# A Helical Minibinder Against a PemK/MazF Family Toxin

The target is a type II toxin-antitoxin system PemK/MazF family toxin from Alicyclobacillaceae; the sequence shown may be one domain of it.

Target sequence: MSLTNLIQSSMYDTREFAFGSVWTITDELVGIPDADRDGSRVIHPIRVVLVVSNNQTNADPLTPIISIAPLSHRVGCIAYGDVPLSPDRDGVRTKSIVRTRLIQPALKADLLKHVATISEDACEEVLLMIEEFFGLELPEE

Starting binder sequence: SEEIERRLDAAIDILESSPERVRAEAEGLAAFLARYFSDNGVKEEDFQPFLDTLLNPNASDREIERARDNLLDWVEFVAETQ

Backbone model:
Amino acid sequence: MSLTNLIQSSMYDTREFAFGSVWTITDELVGIPDADRDGSRVIHPIRVVLVVSNNQTNADPLTPIISIAPLSHRVGCIAYGDVPLSPDRDGVRTKSIVRTRLIQPALKADLLKHVATISEDACEEVLLMIEEFFGLELPEE
Amino acid sequence: SEEIERRLDAAIDILESSPERVRAEAEGLAAFLARYFSDNGVKEEDFQPFLDTLLNPNASDREIERARDNLLDWVEFVAETQ
Repeated sequence: MSLTNLIQSSMYDTREFAFGSVWTITDELVGIPDADRDGSRVIHPIRVVLVVSNNQTNADPLTPIISIAPLSHRVGCIAYGDVPLSPDRDGVRTKSIVRTRLIQPALKADLLKHVATISEDACEEVLLMIEEFFGLELPEE
Repeated sequence: SEEIERRLDAAIDILESSPERVRAEAEGLAAFLARYFSDNGVKEEDFQPFLDTLLNPNASDREIERARDNLLDWVEFVAETQ
């Protein structure tokens, strides 16, 4: 599919891709380099991902690309930057972590089903971890 | 149905608990999840090896944790596509 076709598809996509929304996507499209390298990952038909691009980008009909971070059920293997999500607070089906260190591009057209929008508290934690990852920390004082 | 959702939620709670709890409940988990996955179009070859791991008395805690993580991925697939 050409870039022109991707932009046209994005222009006619009426779905809302809010920051903090959780969607399904074909699992093969998602990179999880640490699990891929050590052979511990099993590819499933889908994976849930969190939209982490800003809402101006998400809403722009001329922009077919957003940023996502994958979710994982490996809640016992929390690494720096991982943000825990819970069913009660965040509307996810199972306890999960957001792998903010694995922020990556995705096409809006590749998002399949909206499944949840996480809480404001979880959004703030995700945003903090992304800011730290990109070196946008406040001064020590 | 409401009963299936209740049993699914209970299964998820057990899967999300310690490996000791998962082992203790493994037979019930395997029976329910095998039926749940089969009824919702997941092929036996895709889920059964993970259930077999839960039922294996020689599986390590790490093997149990990996199996449950994969089973939770399949639960999520069924829940979000069915």

The structures here are computed models, and each outcome reflects a predicted interface rather than an affinity measured in the laboratory.

**Step 1.** The first mutation was E45S, made in the starting design, which served as the first parent (the best design so far). Glu45 sat on the binder's helix 3 and had no steady contact with the target. E45S was predicted to have practically no effect on binding, so the parent was kept. Ser45 made no steady contact either. A change from a charged side chain to a small polar one probably matters little where neither meets the target.

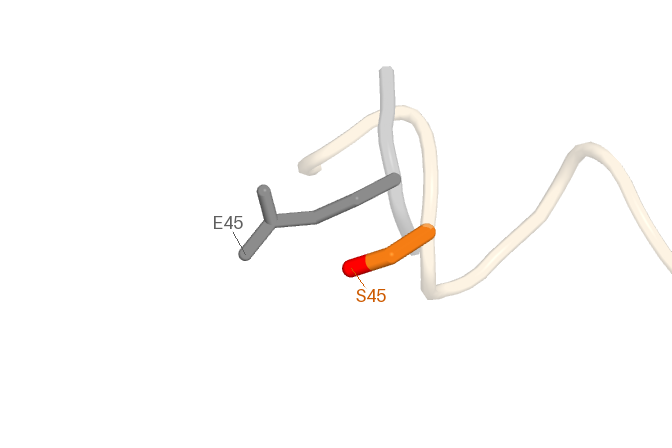
Close-up of E45S, with the old side chain in gray and the new one in orange; no target residue is close enough to be drawn in blue. Only one of the repeated predictions is pictured each time, with dashes for its possible hydrogen bonds; a bond that most other predictions lack is treated as absent in the text.

**Step 2.** The next mutation was L72A, on the binder's helix 4. In the parent, Leu72 lay against the target's His73, a loop residue. Summed up in a word, the prediction for L72A was "worse", and the parent stayed in place. The model could not place Ala72 reliably against the target. Alanine keeps the apolar character of leucine but has much less surface, so lost hydrophobic contact is a likely reason.

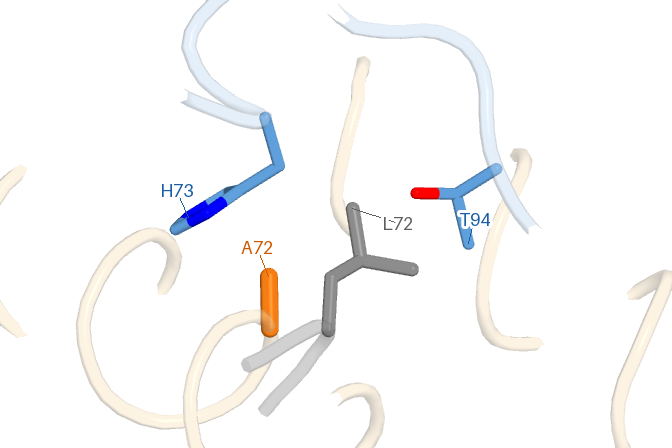
Close-up of L72A, with the target's His73 and Thr94.

**Step 3.** The mutation E16Q changed a residue on the binder's helix 1. Glu16 used its side chain to hydrogen-bond to the backbone of the target's Lys95, and it also lay against that loop residue. With E16Q, the binder was predicted to hold the target far more tightly, and this design became the new parent. Gln16 kept both contacts with Lys95. Elsewhere, the binder's Asp73 gained a salt bridge with the target's Arg47 and lost its packing against His73. The new salt bridge may have contributed, but the contacts at position 16 itself do not explain so large a gain.

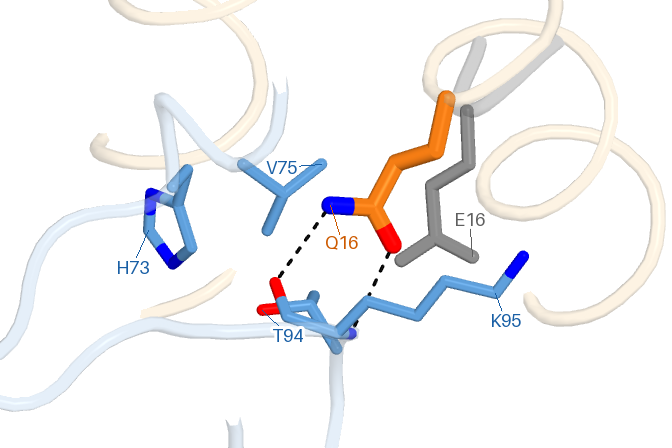
Close-up of E16Q, with the target's His73, Val75, Thr94 and Lys95.

**Step 4.** Position 16 changed again, this time by Q16D. In the parent, Gln16 hydrogen-bonded to the backbone of the target's Lys95 and packed against the same residue. Q16D was predicted to weaken binding severely, and the parent was retained. Yet Asp16 was modelled with the same two contacts, and the binder's Leu72 even gained contact with the target's Thr94. The contacts therefore do not account for the drop. Aspartate is shorter than glutamine and negatively charged, and either difference might matter.

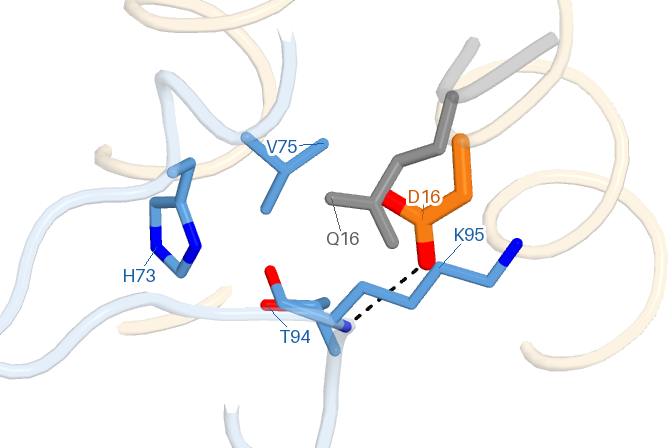
Close-up of Q16D, with the target's His73, Val75, Thr94 and Lys95.

**Step 5.** The mutation I12Y also fell on helix 1 of the binder. Ile12 packed against Thr94 in a loop of the target. If the prediction for I12Y had to be put in a word, it would be "worse", and by a wide margin; the parent did not change. Tyr12 had no reliable position in the model. Its ring is bulkier than the isoleucine side chain and carries a polar hydroxyl, so it may simply fit poorly beside Thr94.

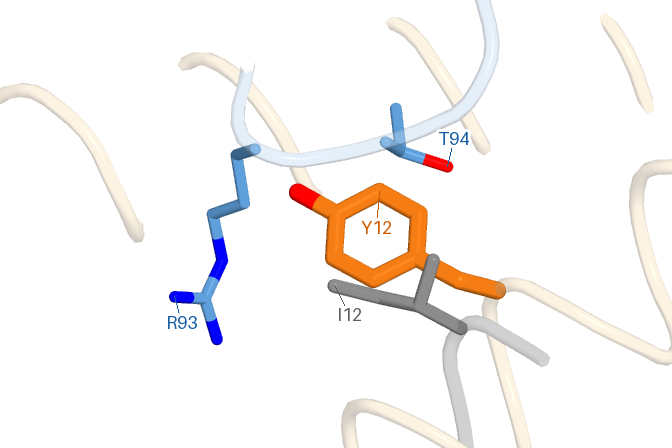
Close-up of I12Y, with the target's Arg93 and Thr94.

**Step 6.** Near the start of helix 1, the mutation E5Y replaced Glu5, which formed a salt bridge with the target's Arg93. The binder carrying E5Y was predicted to bind the target more loosely, a plain loss, and the parent was kept. Tyr5 settled into no steady contact with the target. Tyrosine is normally uncharged, so it could not replace the ionic pairing with Arg93, which is the probable reason for the loss.

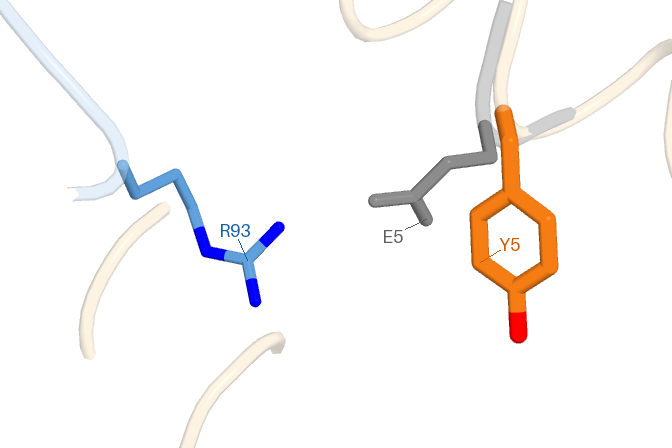
Close-up of E5Y, with the target's Arg93.

**Step 7.** The mutation Q16G returned to position 16, where Gln16 hydrogen-bonded to the backbone of the target's Lys95 and packed against it. Q16G was predicted to weaken binding by a large amount, leaving the parent unchanged. Gly16 was not placed with confidence. Glycine has no side chain to make either of glutamine's contacts, and their absence probably explains much of the loss.

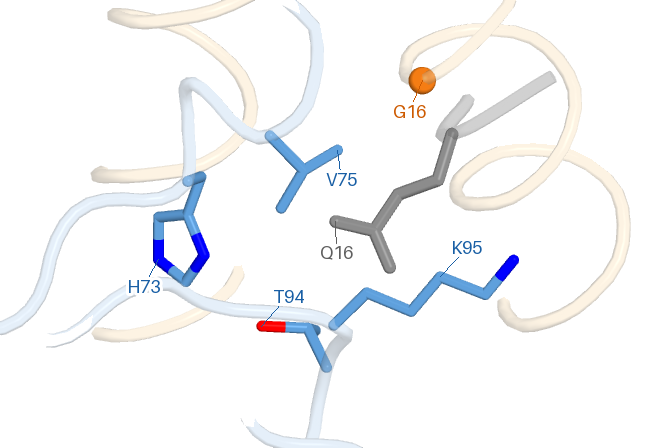
Close-up of Q16G, with the target's His73, Val75, Thr94 and Lys95.

**Step 8.** On helix 4, the mutation F77D replaced Phe77, whose ring packed against the target's Pro45 and Ile46. In a word, F77D was predicted to be worse, again by a large amount, and the parent remained. Asp77 hydrogen-bonded to the target's His44 and lay against His44 and Pro45, but contact with Ile46 was gone. Three other contacts also disappeared: Asn70 with Val42, Asp73 with Arg47, and the hydrogen bond from Trp74 to His44. A small charged group is probably a poor substitute for an aromatic ring beside Pro45 and Ile46.

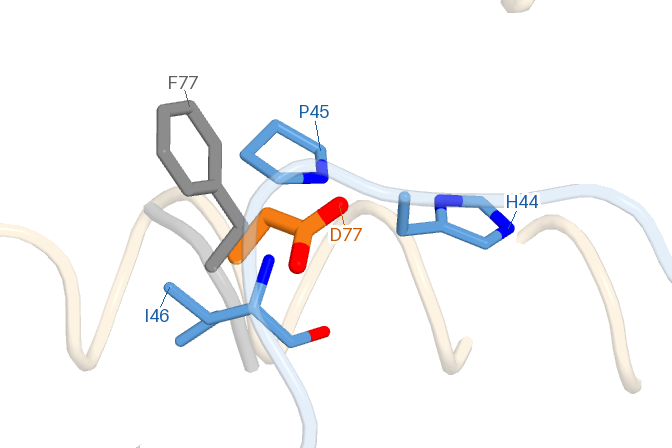
Close-up of F77D, with the target's His44, Pro45 and Ile46.

**Step 9.** The mutation E76N lay one residue earlier on helix 4. Glu76 packed against the target's Val48 and hydrogen-bonded to His73. With E76N, the binder was predicted to bind the target much more loosely, so the parent was kept. Asn76 hydrogen-bonded to both His73 and Thr94, and it packed against His73. Other residues gained contacts too, but the binder lost two salt bridges, from Asp73 to Arg47 and from Glu80 to Lys113. Those losses may have outweighed the new hydrogen bonds.

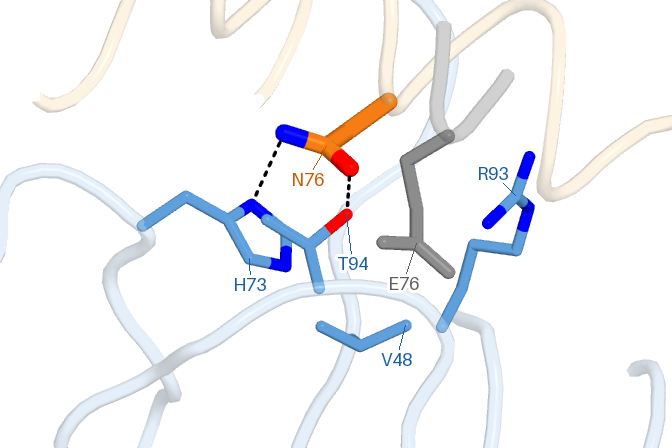
Close-up of E76N, with the target's Val48, His73, Arg93 and Thr94.

**Step 10.** The mutation N70D was also on helix 4. In the parent, Asn70 packed against the target's Val42 and His44, and its backbone hydrogen-bonded to His44. N70D was predicted to improve binding, a plain gain, and the design carrying it became the new parent. Asp70 kept the packing against both residues, while its side chain now supplied the hydrogen bond to His44. A negatively charged partner may suit a histidine better than a neutral amide does.

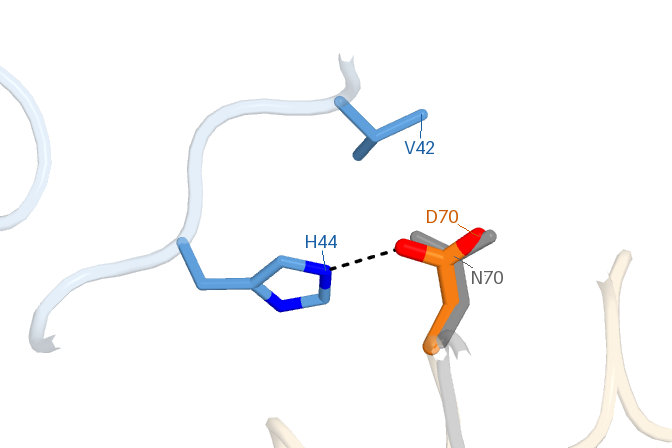
Close-up of N70D, with the target's Val42 and His44.

**Step 11.** Q16D was then repeated in the new parent, which carried Asp70. As before, Gln16 hydrogen-bonded to the backbone of the target's Lys95 and packed against it. The one-word prediction for Q16D was once more "worse", by a large amount, and the parent was unchanged. Asp16 again kept both contacts, and Leu72 again gained contact with Thr94. The result held in both parents, but the contacts still do not explain it.

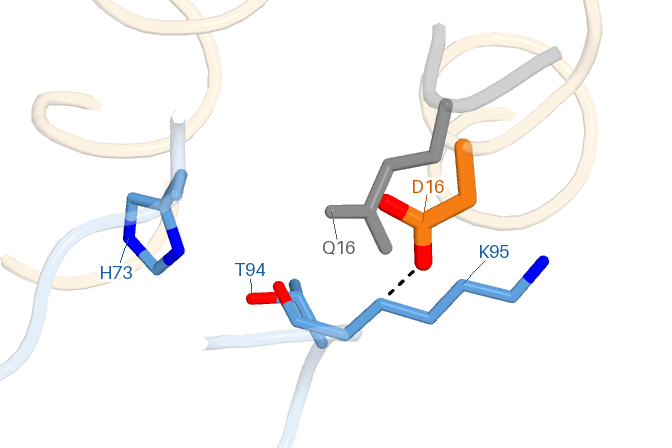
Close-up of Q16D in the parent carrying Asp70, with the target's His73, Thr94 and Lys95.

**Step 12.** The mutation R66L was near the beginning of helix 4. Arg66 sat close to the target's Arg74, a pairing of like charges. With R66L, the binder was predicted to bind the target about as well as the parent, which was kept. Leu66 made only slight contact with Arg74, while the binder's Glu76 gained a hydrogen bond to His73. Removing the like charge might have been expected to help, but leucine offered Arg74 little in return.

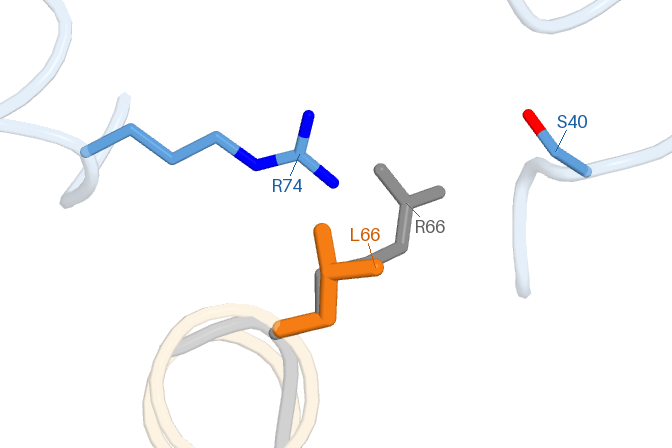
Close-up of R66L, with the target's Ser40 and Arg74.

**Step 13.** The mutation W74E replaced Trp74 on helix 4, which hydrogen-bonded to the target's His44 and packed against His44 and Pro45. W74E was predicted to weaken binding greatly, and the parent was retained. Glu74 made only marginal contact with those two residues, and the binder's Phe50 lost its contact with Val42. Asp9 gained a salt bridge with Arg93, and Asp73 a hydrogen bond to His44. These additions evidently did not compensate in the prediction, probably because glutamate lacks tryptophan's broad aromatic surface.

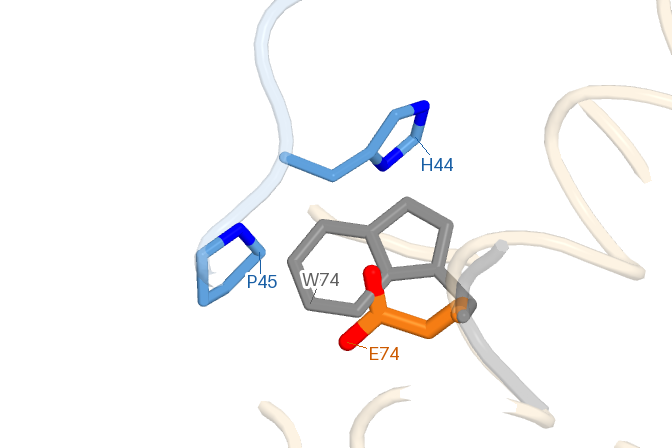
Close-up of W74E, with the target's His44 and Pro45.

**Step 14.** L72A was tested again, now in the parent with Gln16 and Asp70. Leu72 still packed against the target's His73. Described in a word, L72A was again predicted to be worse, this time by a large amount, and the parent stayed. Ala72 could not be placed reliably. The likely reason is the same as before: alanine is too small to replace leucine's apolar surface.

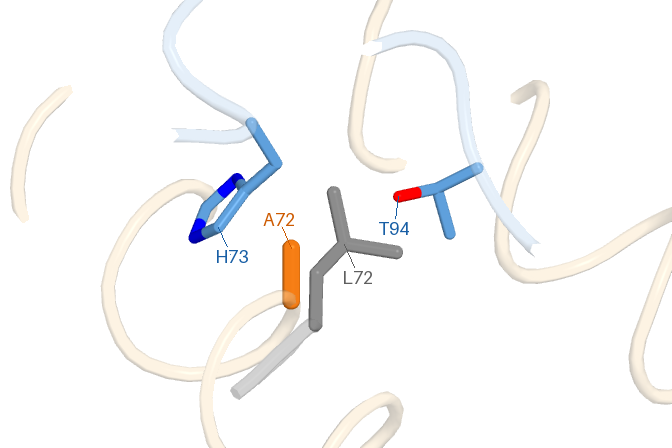
Close-up of L72A in the parent with Gln16 and Asp70, with the target's His73 and Thr94.

**Step 15.** The mutation D70S changed the residue introduced at position 70. Asp70 packed against the target's Val42 and His44 and hydrogen-bonded to His44. The binder with D70S was predicted to hold the target far more loosely, so Asp70 was kept. Ser70 hydrogen-bonded to His44 only through its backbone and lost the packing. Contacts with Arg93 also shifted: Asp9 gained a salt bridge, while Ala79 and Glu80 lost theirs. Serine's shorter, uncharged side chain probably cannot do the work of aspartate here.

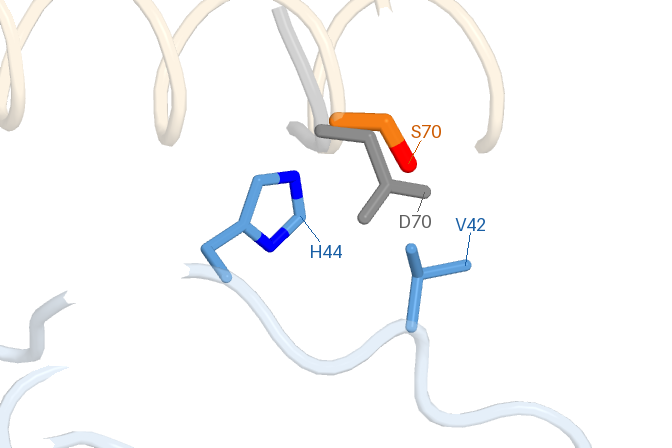
Close-up of D70S, with the target's Val42 and His44.

**Step 16.** The mutation A79V enlarged a small residue on helix 4. Ala79 packed against the target's Arg93. A79V was predicted to have almost no effect on binding, and the parent was kept. Val79 only grazed Arg93 and Lys113. Around it, Asp9 gained a salt bridge with Arg93 while Glu80 lost one, an exchange that may have roughly balanced out.

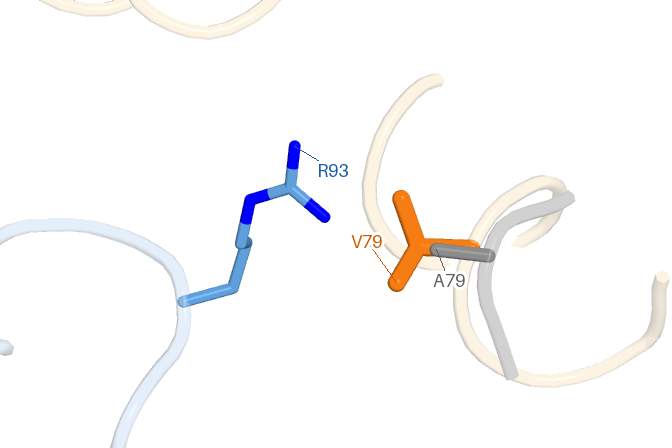
Close-up of A79V, with the target's Arg93.

**Step 17.** The mutation L72T put a polar, branched side chain where Leu72 had packed against the target's His73. In a word, L72T was predicted to be worse, by a large amount, and the parent remained. Thr72 actually touched both His73 and Thr94, and contacts were gained by Asp9, Gln16 and Glu76. More contacts did not mean a better prediction. Threonine is smaller and more polar than leucine, which may be why it served less well.

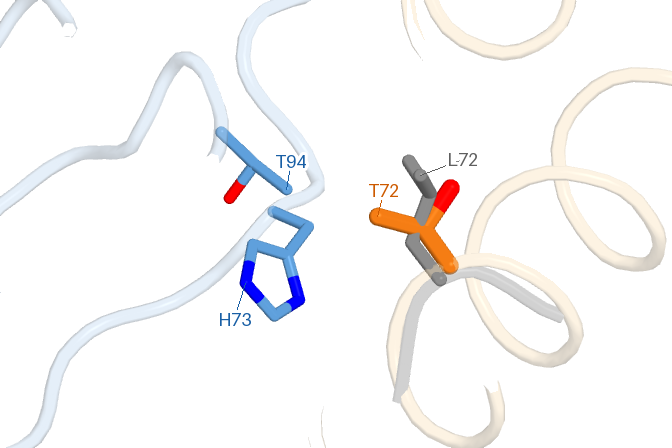
Close-up of L72T, with the target's His73 and Thr94.

**Step 18.** The mutation E80Y was near the end of helix 4. Glu80 packed against the target's Thr24 and Val115, formed salt bridges with Arg93 and Lys113, and hydrogen-bonded to Lys113 through its backbone. With E80Y, the binder was predicted to bind the target far more tightly, and it became the new parent. Tyr80 gave up both salt bridges but packed against Thr24, Val48, Arg93 and Val115. Its side chain hydrogen-bonded to the backbone of Arg93, and the backbone bond to Lys113 remained. Asp9 also gained a salt bridge with Arg93, and Arg66 one with Asp38. Tyrosine's larger aromatic surface is a plausible source of the gain, though these other changes may have contributed.

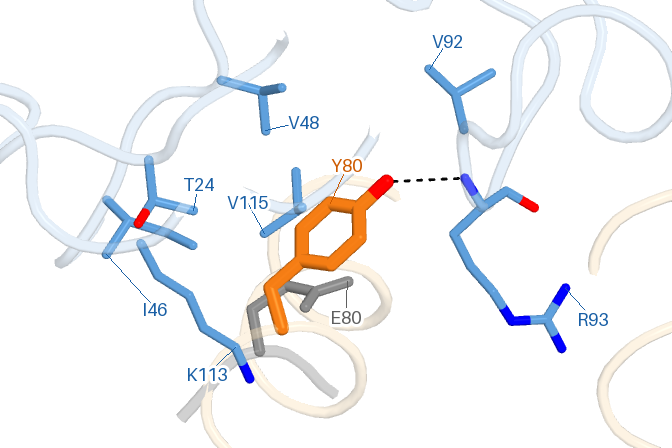
Close-up of E80Y, with the target's Thr24, Ile46, Val48, Val92, Arg93, Lys113 and Val115.

**Step 19.** The mutation D69E lengthened an acidic side chain on helix 4. Asp69 formed a salt bridge with the target's Arg74. D69E was predicted to leave binding essentially unchanged, and the parent was kept. Glu69 preserved the salt bridge and added packing against His73 and Arg74, while Leu72 gained contact with Thr94. Both residues carry the same charge, which probably explains why the exchange made so little difference.

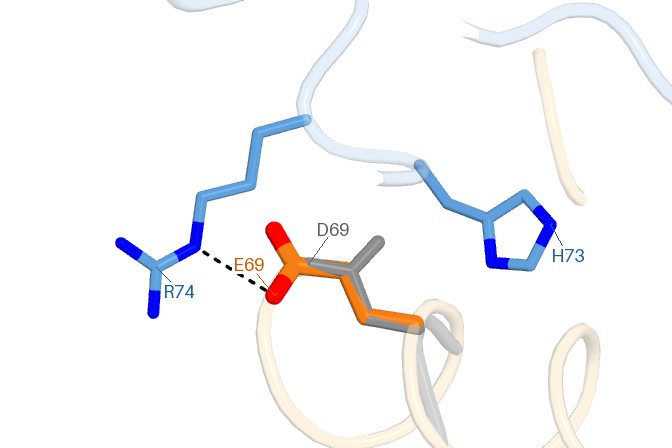
Close-up of D69E, with the target's His73 and Arg74.

The overall best design was therefore the parent from step 18, carrying E16Q, N70D and E80Y. It was predicted to bind far better than the starting design.

Final binder sequence: SEEIERRLDAAIDILQSSPERVRAEAEGLAAFLARYFSDNGVKEEDFQPFLDTLLNPNASDREIERARDDLLDWVEFVAYTQ

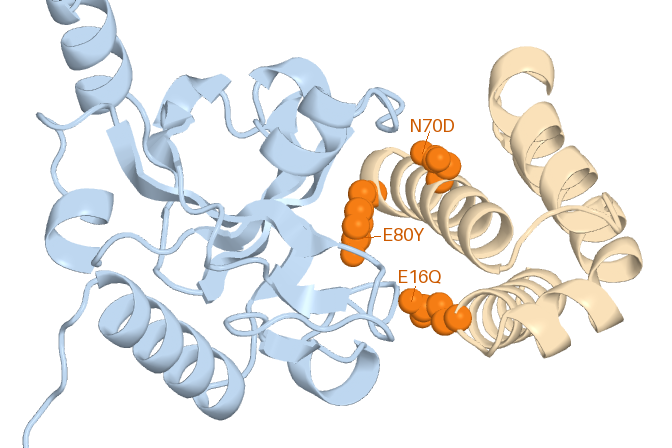
The whole final complex, with the target in pale blue, the binder in pale orange and the side chains that differ from the start as orange spheres.

**What this target wants from a binder.** The predictions favor a helix 4 that presents large apolar or aromatic side chains to the target: Leu72 at His73, Trp74 at His44 and Pro45, Phe77 at Pro45 and Ile46, and Tyr80 across Thr24, Val48, Arg93 and Val115. On the same helix, position 70 favors aspartate, which can both pack and hydrogen-bond at His44. Glu76 was preferred to asparagine, although contacts elsewhere shifted in that comparison. On helix 1, the predictions favor Glu5 opposite Arg93, isoleucine at position 12 beside Thr94, and glutamine at position 16 beside Lys95. The preference for glutamine over glutamate, aspartate and glycine was strong, but the contacts explain only the failure of glycine with any ease. Positions 45, 66, 69 and 79 tolerated the single changes tested. What the predictions advise against is shrinking Leu72, placing an acid at position 74 or 77, or judging a mutation by its number of contacts alone.